Mutational analysis of a minibinder against an NlpC/P60 domain-containing protein

The target was an NlpC/P60 domain-containing protein.

Target sequence: MPWHIVNPNTENWGYCKPEGFKLPYVGREFSHGVVDCYSLCRDWYRRELGLELRNYPRRDKWWEHGENLYLENFEKEGFRQIPIAELQRGDALLMQLVSPVPNHAAIYLGDQQVLHHVQGRLSSRDVYGGYYLKNTACALRHESR

Starting binder sequence: SIERYILLQKVTHNGVIYLAEAYLDFDPETLTARVRKVEPEAPPGAVPVTVESATAEVDPEGTTMIVRFRYRFGDDLVTIEYRLQR

A model of the two together, with the target as the first chain:
């Protein structure tokens, strides 16, 4: 039987899982800075490509506090910008969702689908088009590809 | 056999968010637990964080675990407690 935290604190969040347990890509509950759009991308790149991306400590709504974490760090993690017309499975998409800077990241799965985790929702596969395409700031490809 | 867990943490201190991973061992035969290691991470330019102590205790029935962390943020010593139930 798993262990569950029973005294949550809004300033001191915690989550207990079996060591080696791999969260599924779809159906994750959102928690800023720990189980969010970036943590899903980190998991995908580690599991699918063997790429270890740095875990960036990040405050809730960091884009509202003058921080620009995605644009300032993607090159350090080995990514380069690519044209959207050249998207392939495994490319990352940075989006601005009600934000002055990119605040959301998704994995392009091919076939006009993305894997991502939007705040306030379970992580999901969605069609890449409409709202998400309109709000795409750039597409990124890792240098190992 | 020993059950192994990771306790993921988001800890706020003076408006700064730190992340930590704690590795827990639980022995269901003896109803004992321990914190094997703690790996805290500070954001760039933040006051460093260190781990003064980390303990885990299980009740006699094996259904409640209390995990306590004492984190040092510069001169500030902060105790954080998680109560877990299975």
């Amino acid at each position: 039987m798993p262990w569950h935290i029973v005294n949550p604190n809004t300033e001191n969040w915690g989550y207990c899982k079996p060591e080696g347990f791999k969260l599924p890509y779809v159906g994750r509950e959102f928690s800023h800075g720990v189980v969010d759009c970036y943590s899903l991308c980190r998991d995908w790149y580690r599991r699918e490509l063997g790429l270890e991306l740095r875990n960036y400590p990040r405050r809730d709504k960091w884009w509202e506090h003058g921080e620009n974490l995605y644009l300032e760090n993607f090159e350090k993690e080995g990514f380069r910008q690519i044209p959207i017309a050249e998207l392939q499975r495994g490319d990352a998409l940075l989006m601005q969702l009600v934000s002055p800077v990119p605040n959301h990241a998704a994995i392009y799965l091919g076939d006009q689908q993305v894997l991502h985790h939007v705040q306030g929702r379970l992580s999901s596969r969605d069609v890449y088009g409409g709202y998400y395409l309109k709000n795409t700031a750039c597409a990124l490809r890792h240098e190992s590809r | 056999s020993i059950e192994r867990y990771i306790l993921l943490q988001k800890v706020t201190h003076n408006g700064v968010i730190y992340l930590a991973e704690a590795y827990l061992d639980f022995d269901p035969e003896t109803l004992t637990a321990r914190v094997r290691k703690v790996e805290p991470e500070a954001p760039p330019g933040a006051v460093p964080v260190t781990v003064e102590s980390a303990t885990a205790e299980v009740d006699p029935e094996g259904t409640t675990m209390i995990v306590r962390f004492r984190y040092r943020f510069g001169d500030d010593l902060v105790t954080i407690e998680y109560r877990l139930q299975r």

All structures and effects on binding reported here came from computation, not experiment.

In the first trial of our computational screen, p.Leu24Met was predicted to leave binding essentially unchanged. Binder Leu24, in strand 2, only grazed target Cys16, and methionine did the same. Exchanging hydrophobic residues at so marginal a site apparently mattered little, and the starting design remained the current lead.

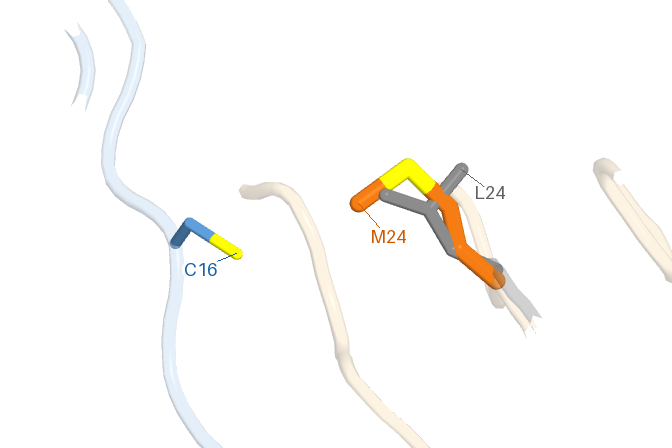
The p.Leu24Met mutation beside target Cys16, with the old side chain in gray, the new one in orange and the target in blue. The close-ups each come from a single predicted structure, whose polar contacts are dashed; some don't hold up in repeat predictions, and the text doesn't count them.

The p.Leu7Tyr + p.Tyr82Phe variant was predicted to bind better and became the current lead. In binder strand 1, Tyr7 kept the leucine's contacts with target Gly14, Tyr15 and Cys16 but not Ile5. In strand 6, Phe82, lacking a hydroxyl, gave up a hydrogen bond to the target Trp13 backbone and contact with Gly14; it stayed against Ile5 and now met Asn12 and Trp13. Binder Lys10 also gained a hydrogen bond to the target Arg58 backbone. The two rings may have fitted this surface better, but their contributions were not separated.

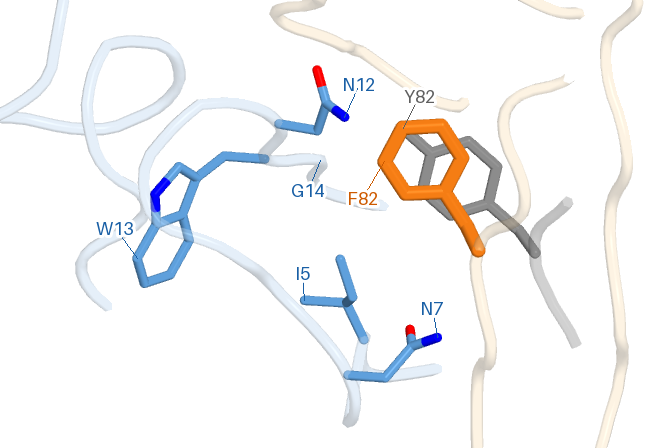
The p.Tyr82Phe mutation with target Ile5, Asn7, Asn12, Trp13 and Gly14.

The interaction made by the p.Met65Ile + p.Glu81Ala variant was predicted to lose strength against the current lead, and the pair was discarded. Isoleucine in binder strand 5 touched target Trp3 as Met65 had, while alanine in strand 6 lost the faint contact of Glu81 with target Asn7. Binder Lys10 no longer bonded to target Arg58, and binder Phe82 left target Ile5. A branched side chain may have adapted to the tryptophan less readily than flexible methionine, although either mutation could have been responsible.

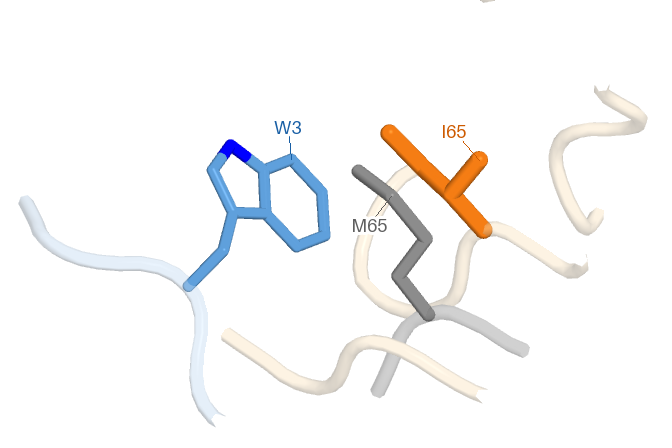
The p.Met65Ile mutation with target Trp3.

The modelled interface after p.Tyr7Leu + p.Tyr23Phe was plausibly less stable, so the current lead was kept. The restored binder Leu7 reached the same target residues as the tyrosine, Gly14 to Cys16, whereas Phe23 in strand 2 retained only a trace of the contact between Tyr23 and target Glu19. Hydrogen bonds from binder Lys10 to target Arg58 and from binder Thr12 to the target Glu11 side chain disappeared. This was consistent with a benefit from Tyr7, without isolating it.

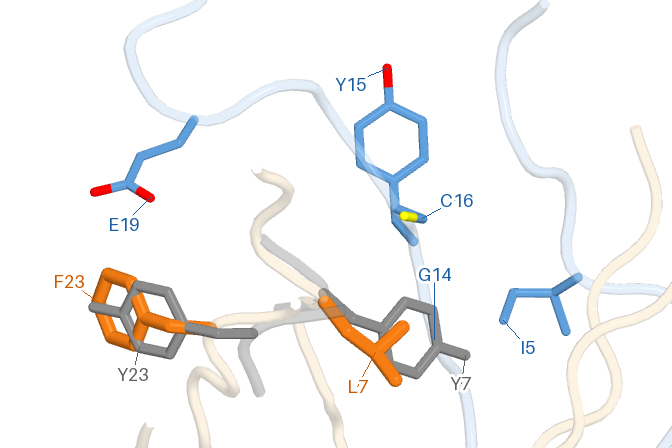
The p.Tyr7Leu + p.Tyr23Phe mutations with target Ile5, Gly14, Tyr15, Cys16 and Glu19.

The p.Arg36Asn change was predicted to hurt binding severely and was rejected. Binder Arg36, in strand 3, had formed a salt bridge with target Glu19, and the variant could not be placed reliably on the target. Asparagine is shorter and uncharged, which suggested that this site depended on the reach or charge of arginine.

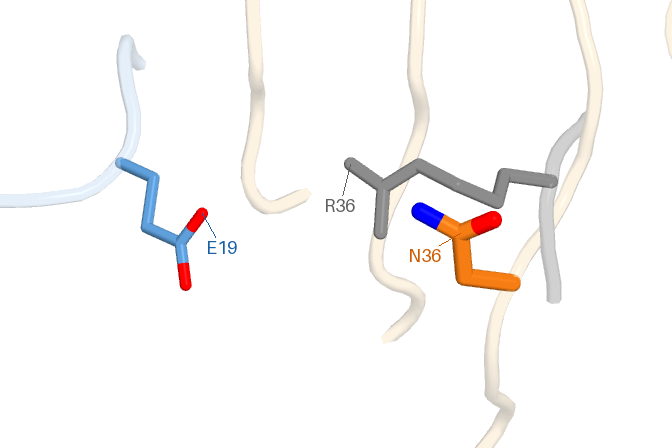
The p.Arg36Asn mutation with target Glu19.

With p.Thr12Asn + p.Tyr23Asn, predicted binding weakened sharply, and neither mutation was kept. Binder Thr12, in strand 1, had rested against target Glu11 and hydrogen-bonded to it and to Asn12, while binder Tyr23 had lain against target Glu19. No dependable complex emerged. Asparagine removed both a beta-branched residue and an aromatic one, types that favor strands, so the binder's sheet may have suffered along with its contacts.

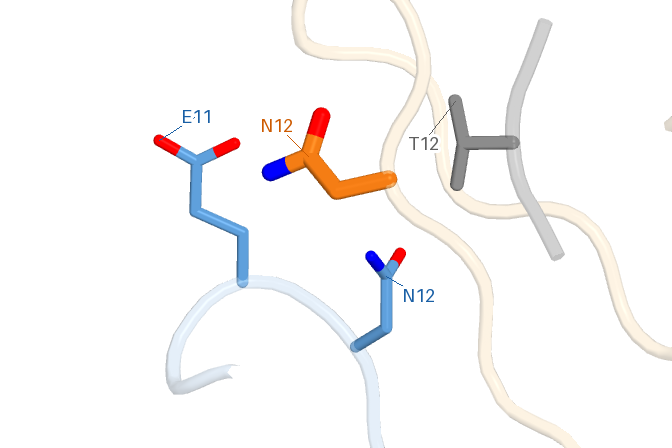
The p.Thr12Asn mutation with target Glu11 and Asn12.

In the next trial, p.Gln9Phe was predicted to leave binding about the same and was not adopted. Both side chains at this position in binder strand 1 only brushed target Trp13, Gly14 and Val34. The ring found no substantial new contact, and nearby losses, including that between binder Lys10 and target Trp13, had little apparent effect.

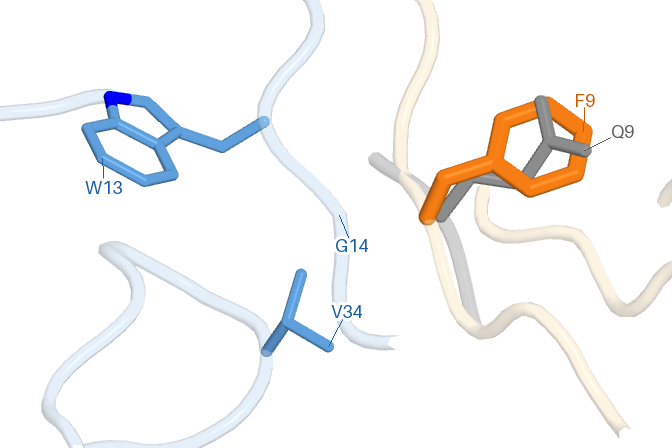
The p.Gln9Phe mutation with target Trp13, Gly14 and Val34.

The p.Leu19Asp variant was predicted to bind far worse and was dropped. Binder Leu19, in strand 2, had sat against Asn55 and Pro57 in a target loop; with aspartate, the binder's position became uncertain. A proline ring offers nonpolar surface and no hydrogen-bond donor, so a carboxylate there would probably shed water without compensation.

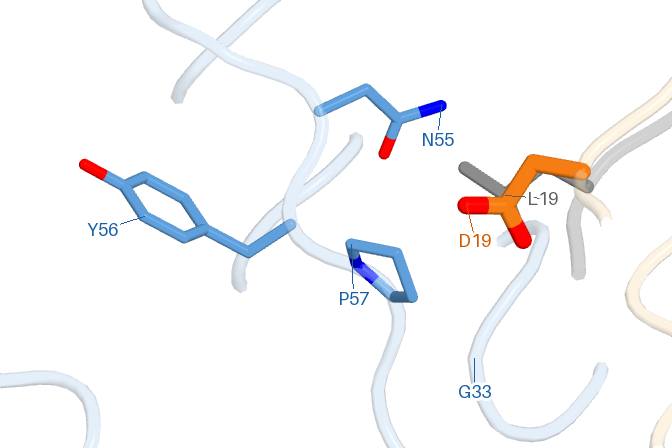
The p.Leu19Asp variant laid onto the earlier design's pose, with target Gly33, Asn55, Tyr56 and Pro57.

The interaction made by the p.Tyr5Arg variant lost much of the current lead's predicted strength, and the mutation was set aside. Binder Tyr5, in strand 1, had spanned target Trp3, Cys16, Lys17 and Pro18. Arginine yielded no trustworthy binding arrangement, probably because it replaced a flat ring on a largely nonpolar patch with a flexible cation near a target lysine.

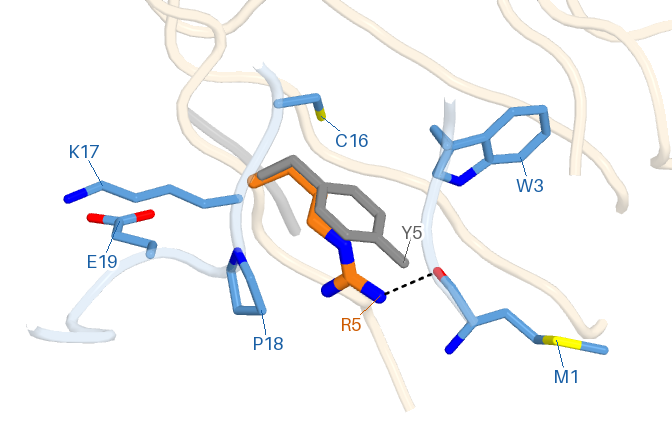
The p.Tyr5Arg mutation with target Met1, Trp3, Cys16, Lys17, Pro18 and Glu19.

The computed interface after p.Leu84Phe was plausibly less stable, and leucine was retained. Phenylalanine in binder strand 6 preserved the contacts with target Trp3, His4 and Ile5 and added Cys16, but binder Lys10 lost its bond to target Arg58. The larger ring may have shifted the binder; touching more of the target brought no predicted advantage.

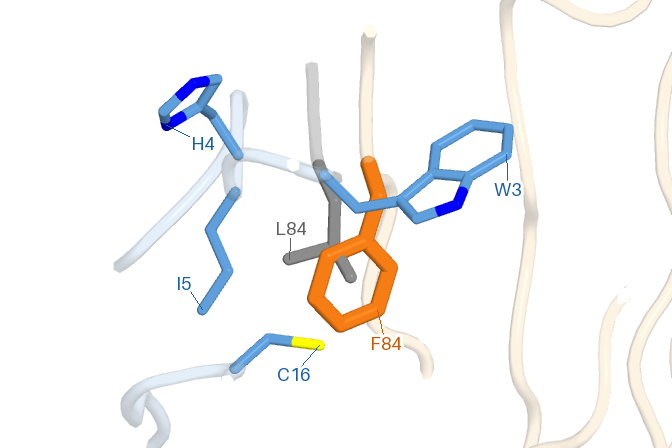
The p.Leu84Phe mutation with target Trp3, His4, Ile5 and Cys16.

The p.Gly15Tyr + p.Arg86Tyr change was predicted to hurt binding greatly and was not carried forward. Binder Gly15, in a loop, had made no lasting target contact, while the terminal Arg86 had bonded to the target Met1 backbone and lain along Met1 and Trp3. The variant had no well-defined placement. Losing these contacts could have been responsible, as could losing a glycine, which permits turn geometries that strain other residues.

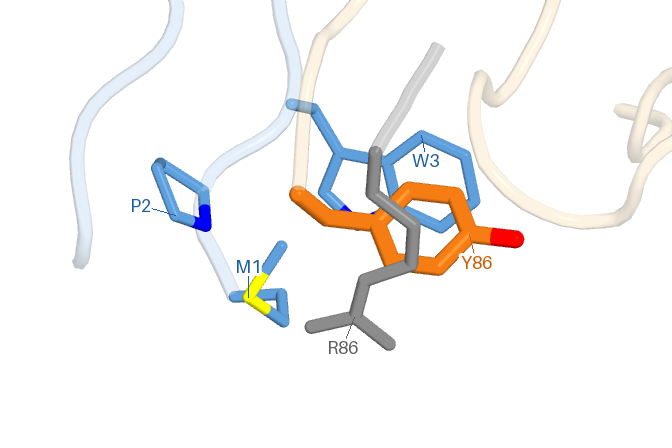
The p.Arg86Tyr mutation laid onto the earlier design's pose, with target Met1, Pro2 and Trp3.

With p.Leu8Trp + p.Arg36Lys, predicted binding fell steeply, and the current lead stood. Binder Leu8, in strand 1, had paired its backbone with target Tyr15 and set its side chain against Val34. No credible complex was obtained. Tryptophan may have crowded that site, or lysine, despite its charge, may not have reproduced the salt bridge from binder Arg36 to target Glu19.

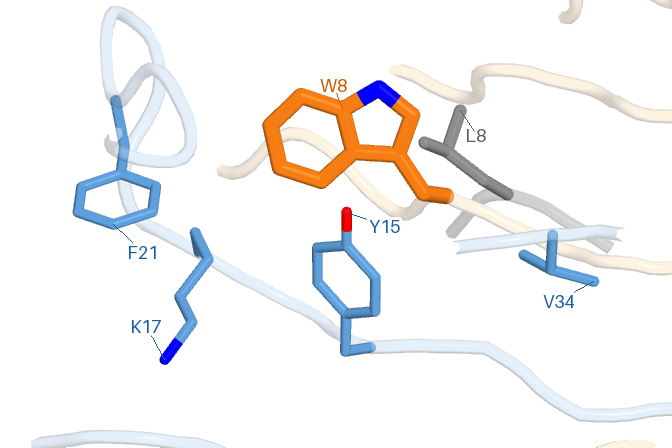
The p.Leu8Trp mutation with target Tyr15, Lys17, Phe21 and Val34.

Screened alone, p.Leu8Gln was predicted to weaken binding drastically and was rejected. The binder again lacked a reliable position. Glutamine is close to leucine in size and could in principle make the same backbone bond to target Tyr15, so its polar amide beside target Val34 was the likely problem.

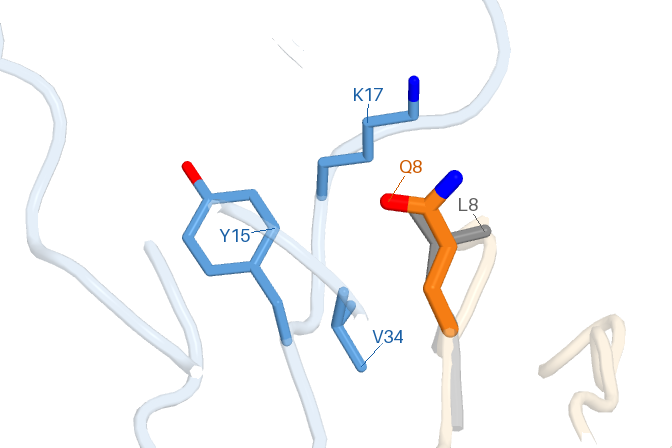
The p.Leu8Gln mutation with target Tyr15, Lys17 and Val34.

The p.Ile6Thr variant was predicted to bind better and became the current lead. Threonine in binder strand 1 maintained the backbone pairing with target Lys17, while side-chain contact moved from Glu19 to Lys17. Binder Tyr5 gained a hydrogen bond to the target Met1 backbone, although binder Tyr23 left target Glu19 and binder Thr12 lost its bond to the target Glu11 side chain. Threonine preserves the branching of isoleucine, and its hydroxyl plausibly suited the charged surroundings.

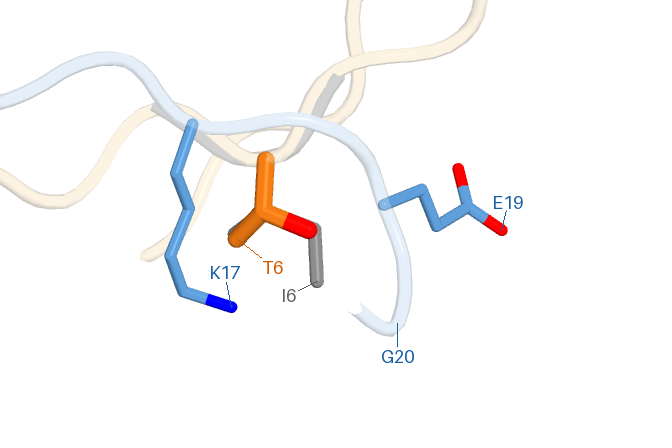
The p.Ile6Thr mutation with target Lys17, Glu19 and Gly20.

The interaction made by the p.Arg4Lys + p.Leu8Ala variant was predicted to be weaker than that of the current lead, and both mutations were discarded. Lys4, in binder strand 1, reproduced the arginine's backbone pairing and contact with target Glu19. Binder Ala8 still paired with target Tyr15 but no longer reached Val34. That gap was the more evident explanation and agreed with the other trials at position 8, though a cost from Lys4 could not be excluded.

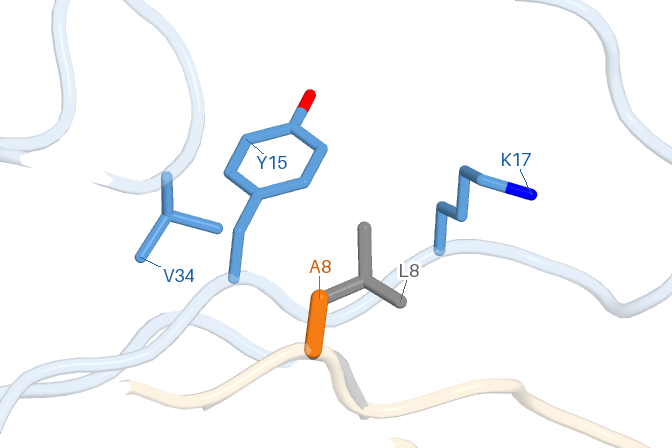
The p.Leu8Ala mutation with target Tyr15, Lys17 and Val34.

The modelled interface after p.Thr6Arg + p.Leu84Phe was plausibly far less stable, so the pair was dropped. Binder Thr6 had adjoined target Lys17, and binder Leu84 had covered target Trp3, His4 and Ile5; the variant could not be positioned with any certainty. Phe84 alone had been less damaging in the previous lead, suggesting an added penalty from Arg6, perhaps repulsion by target Lys17.

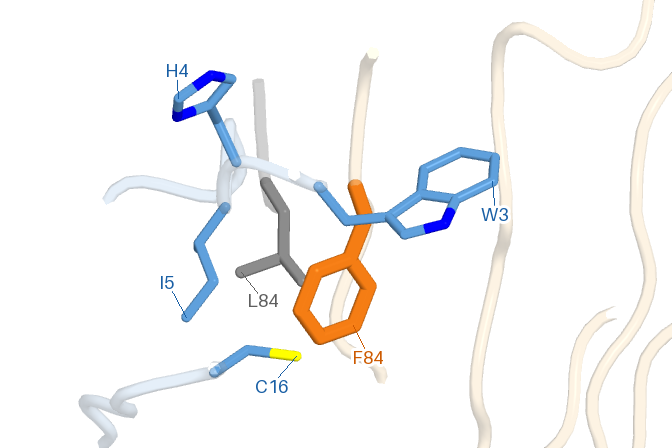
The p.Leu84Phe mutation with target Trp3, His4, Ile5 and Cys16.

The p.Thr12Val + p.Arg83Lys change was predicted to help binding, and this variant became the current lead. Binder Val12 lost the threonine's hydrogen bond to the target Glu11 backbone but kept contact with Glu11 and its own backbone bond to target Asn12. Lys83, in binder strand 6, remained backbone-paired with target Val6 without the arginine's side-chain contact. Binder Lys10 gained a salt bridge with target Asp60. That bridge, or valine's preference for strands, may have outweighed the losses, but neither mutation was tested alone.

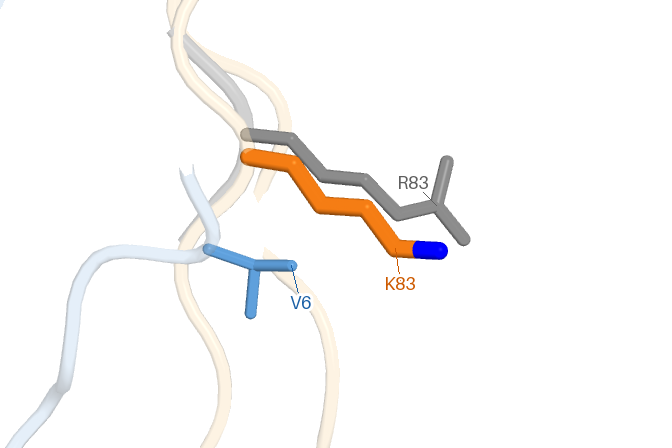
The p.Arg83Lys mutation with target Val6.

With p.Ile17Thr + p.Phe26Tyr, predicted binding weakened greatly, and the current lead was retained. In binder strand 2, Thr17 still met target Arg58 and Arg59 but lost the isoleucine's contact with Pro57, while Tyr26 touched target Trp3 as phenylalanine had. Binder Lys10 lost its bond to target Arg58. Both mutations brought hydroxyls to nonpolar contacts, a possible cost, although these modest contact changes did not fully explain so large a decline.

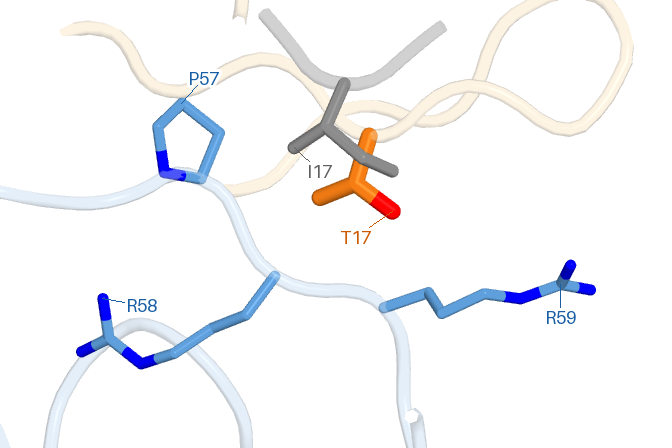
The p.Ile17Thr mutation with target Pro57, Arg58 and Arg59.

The best design overall carried p.Ile6Thr + p.Leu7Tyr + p.Thr12Val + p.Tyr82Phe + p.Arg83Lys. It was predicted to bind far better than the starting design, and its interface was modelled with confidence.

Final binder sequence: SIERYTYLQKVVHNGVIYLAEAYLDFDPETLTARVRKVEPEAPPGAVPVTVESATAEVDPEGTTMIVRFRYRFGDDLVTIEFKLQR

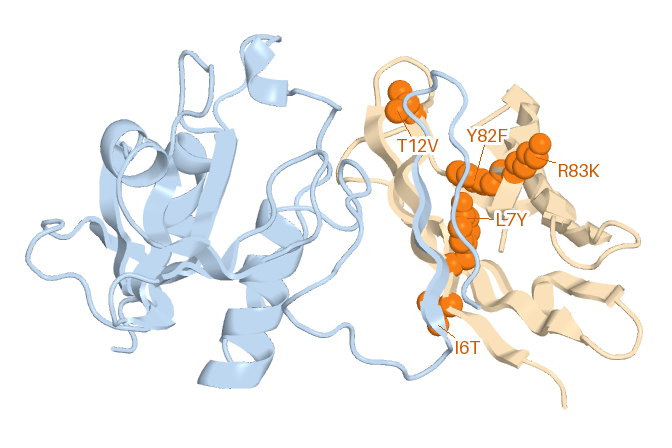
The final complex, with the target in pale blue, the binder in pale orange and side chains that differ from the start as orange spheres.

Taken together, the predictions favored a binder that paired two strands with the target backbone: binder positions 4, 6, 8 and 10 with target Glu19, Lys17, Tyr15 and Trp13, and binder positions 83 and 85 with target Val6 and His4. Around this framework they favored aromatic Tyr5 near target Trp3 and Pro18, medium-sized aliphatic Leu8 against target Val34, Leu19 near the target Pro57 loop, and Leu84 beside target Trp3 to Ile5. Small, polar Thr6 suited the region of target Lys17, and Arg36 supplied the partner for target Glu19. Binder Lys10 reached target Asp60 and the Arg58 backbone, and loss of the latter bond repeatedly accompanied weaker predicted binding. Support for binder Tyr7, Phe82, Val12 and Lys83, and for retaining Ile17, Phe26 and Met65 at their nonpolar contacts, came only from paired mutations.

The predictions argued against a charge at binder position 5 or 19, a polar side chain at 8, a bulkier ring at 84 and a short, neutral residue at 36. Less directly, they disfavored arginine at 6 and much larger or smaller residues at 8. The substitutions tried at the marginal binder positions 9 and 24 offered no predicted gain.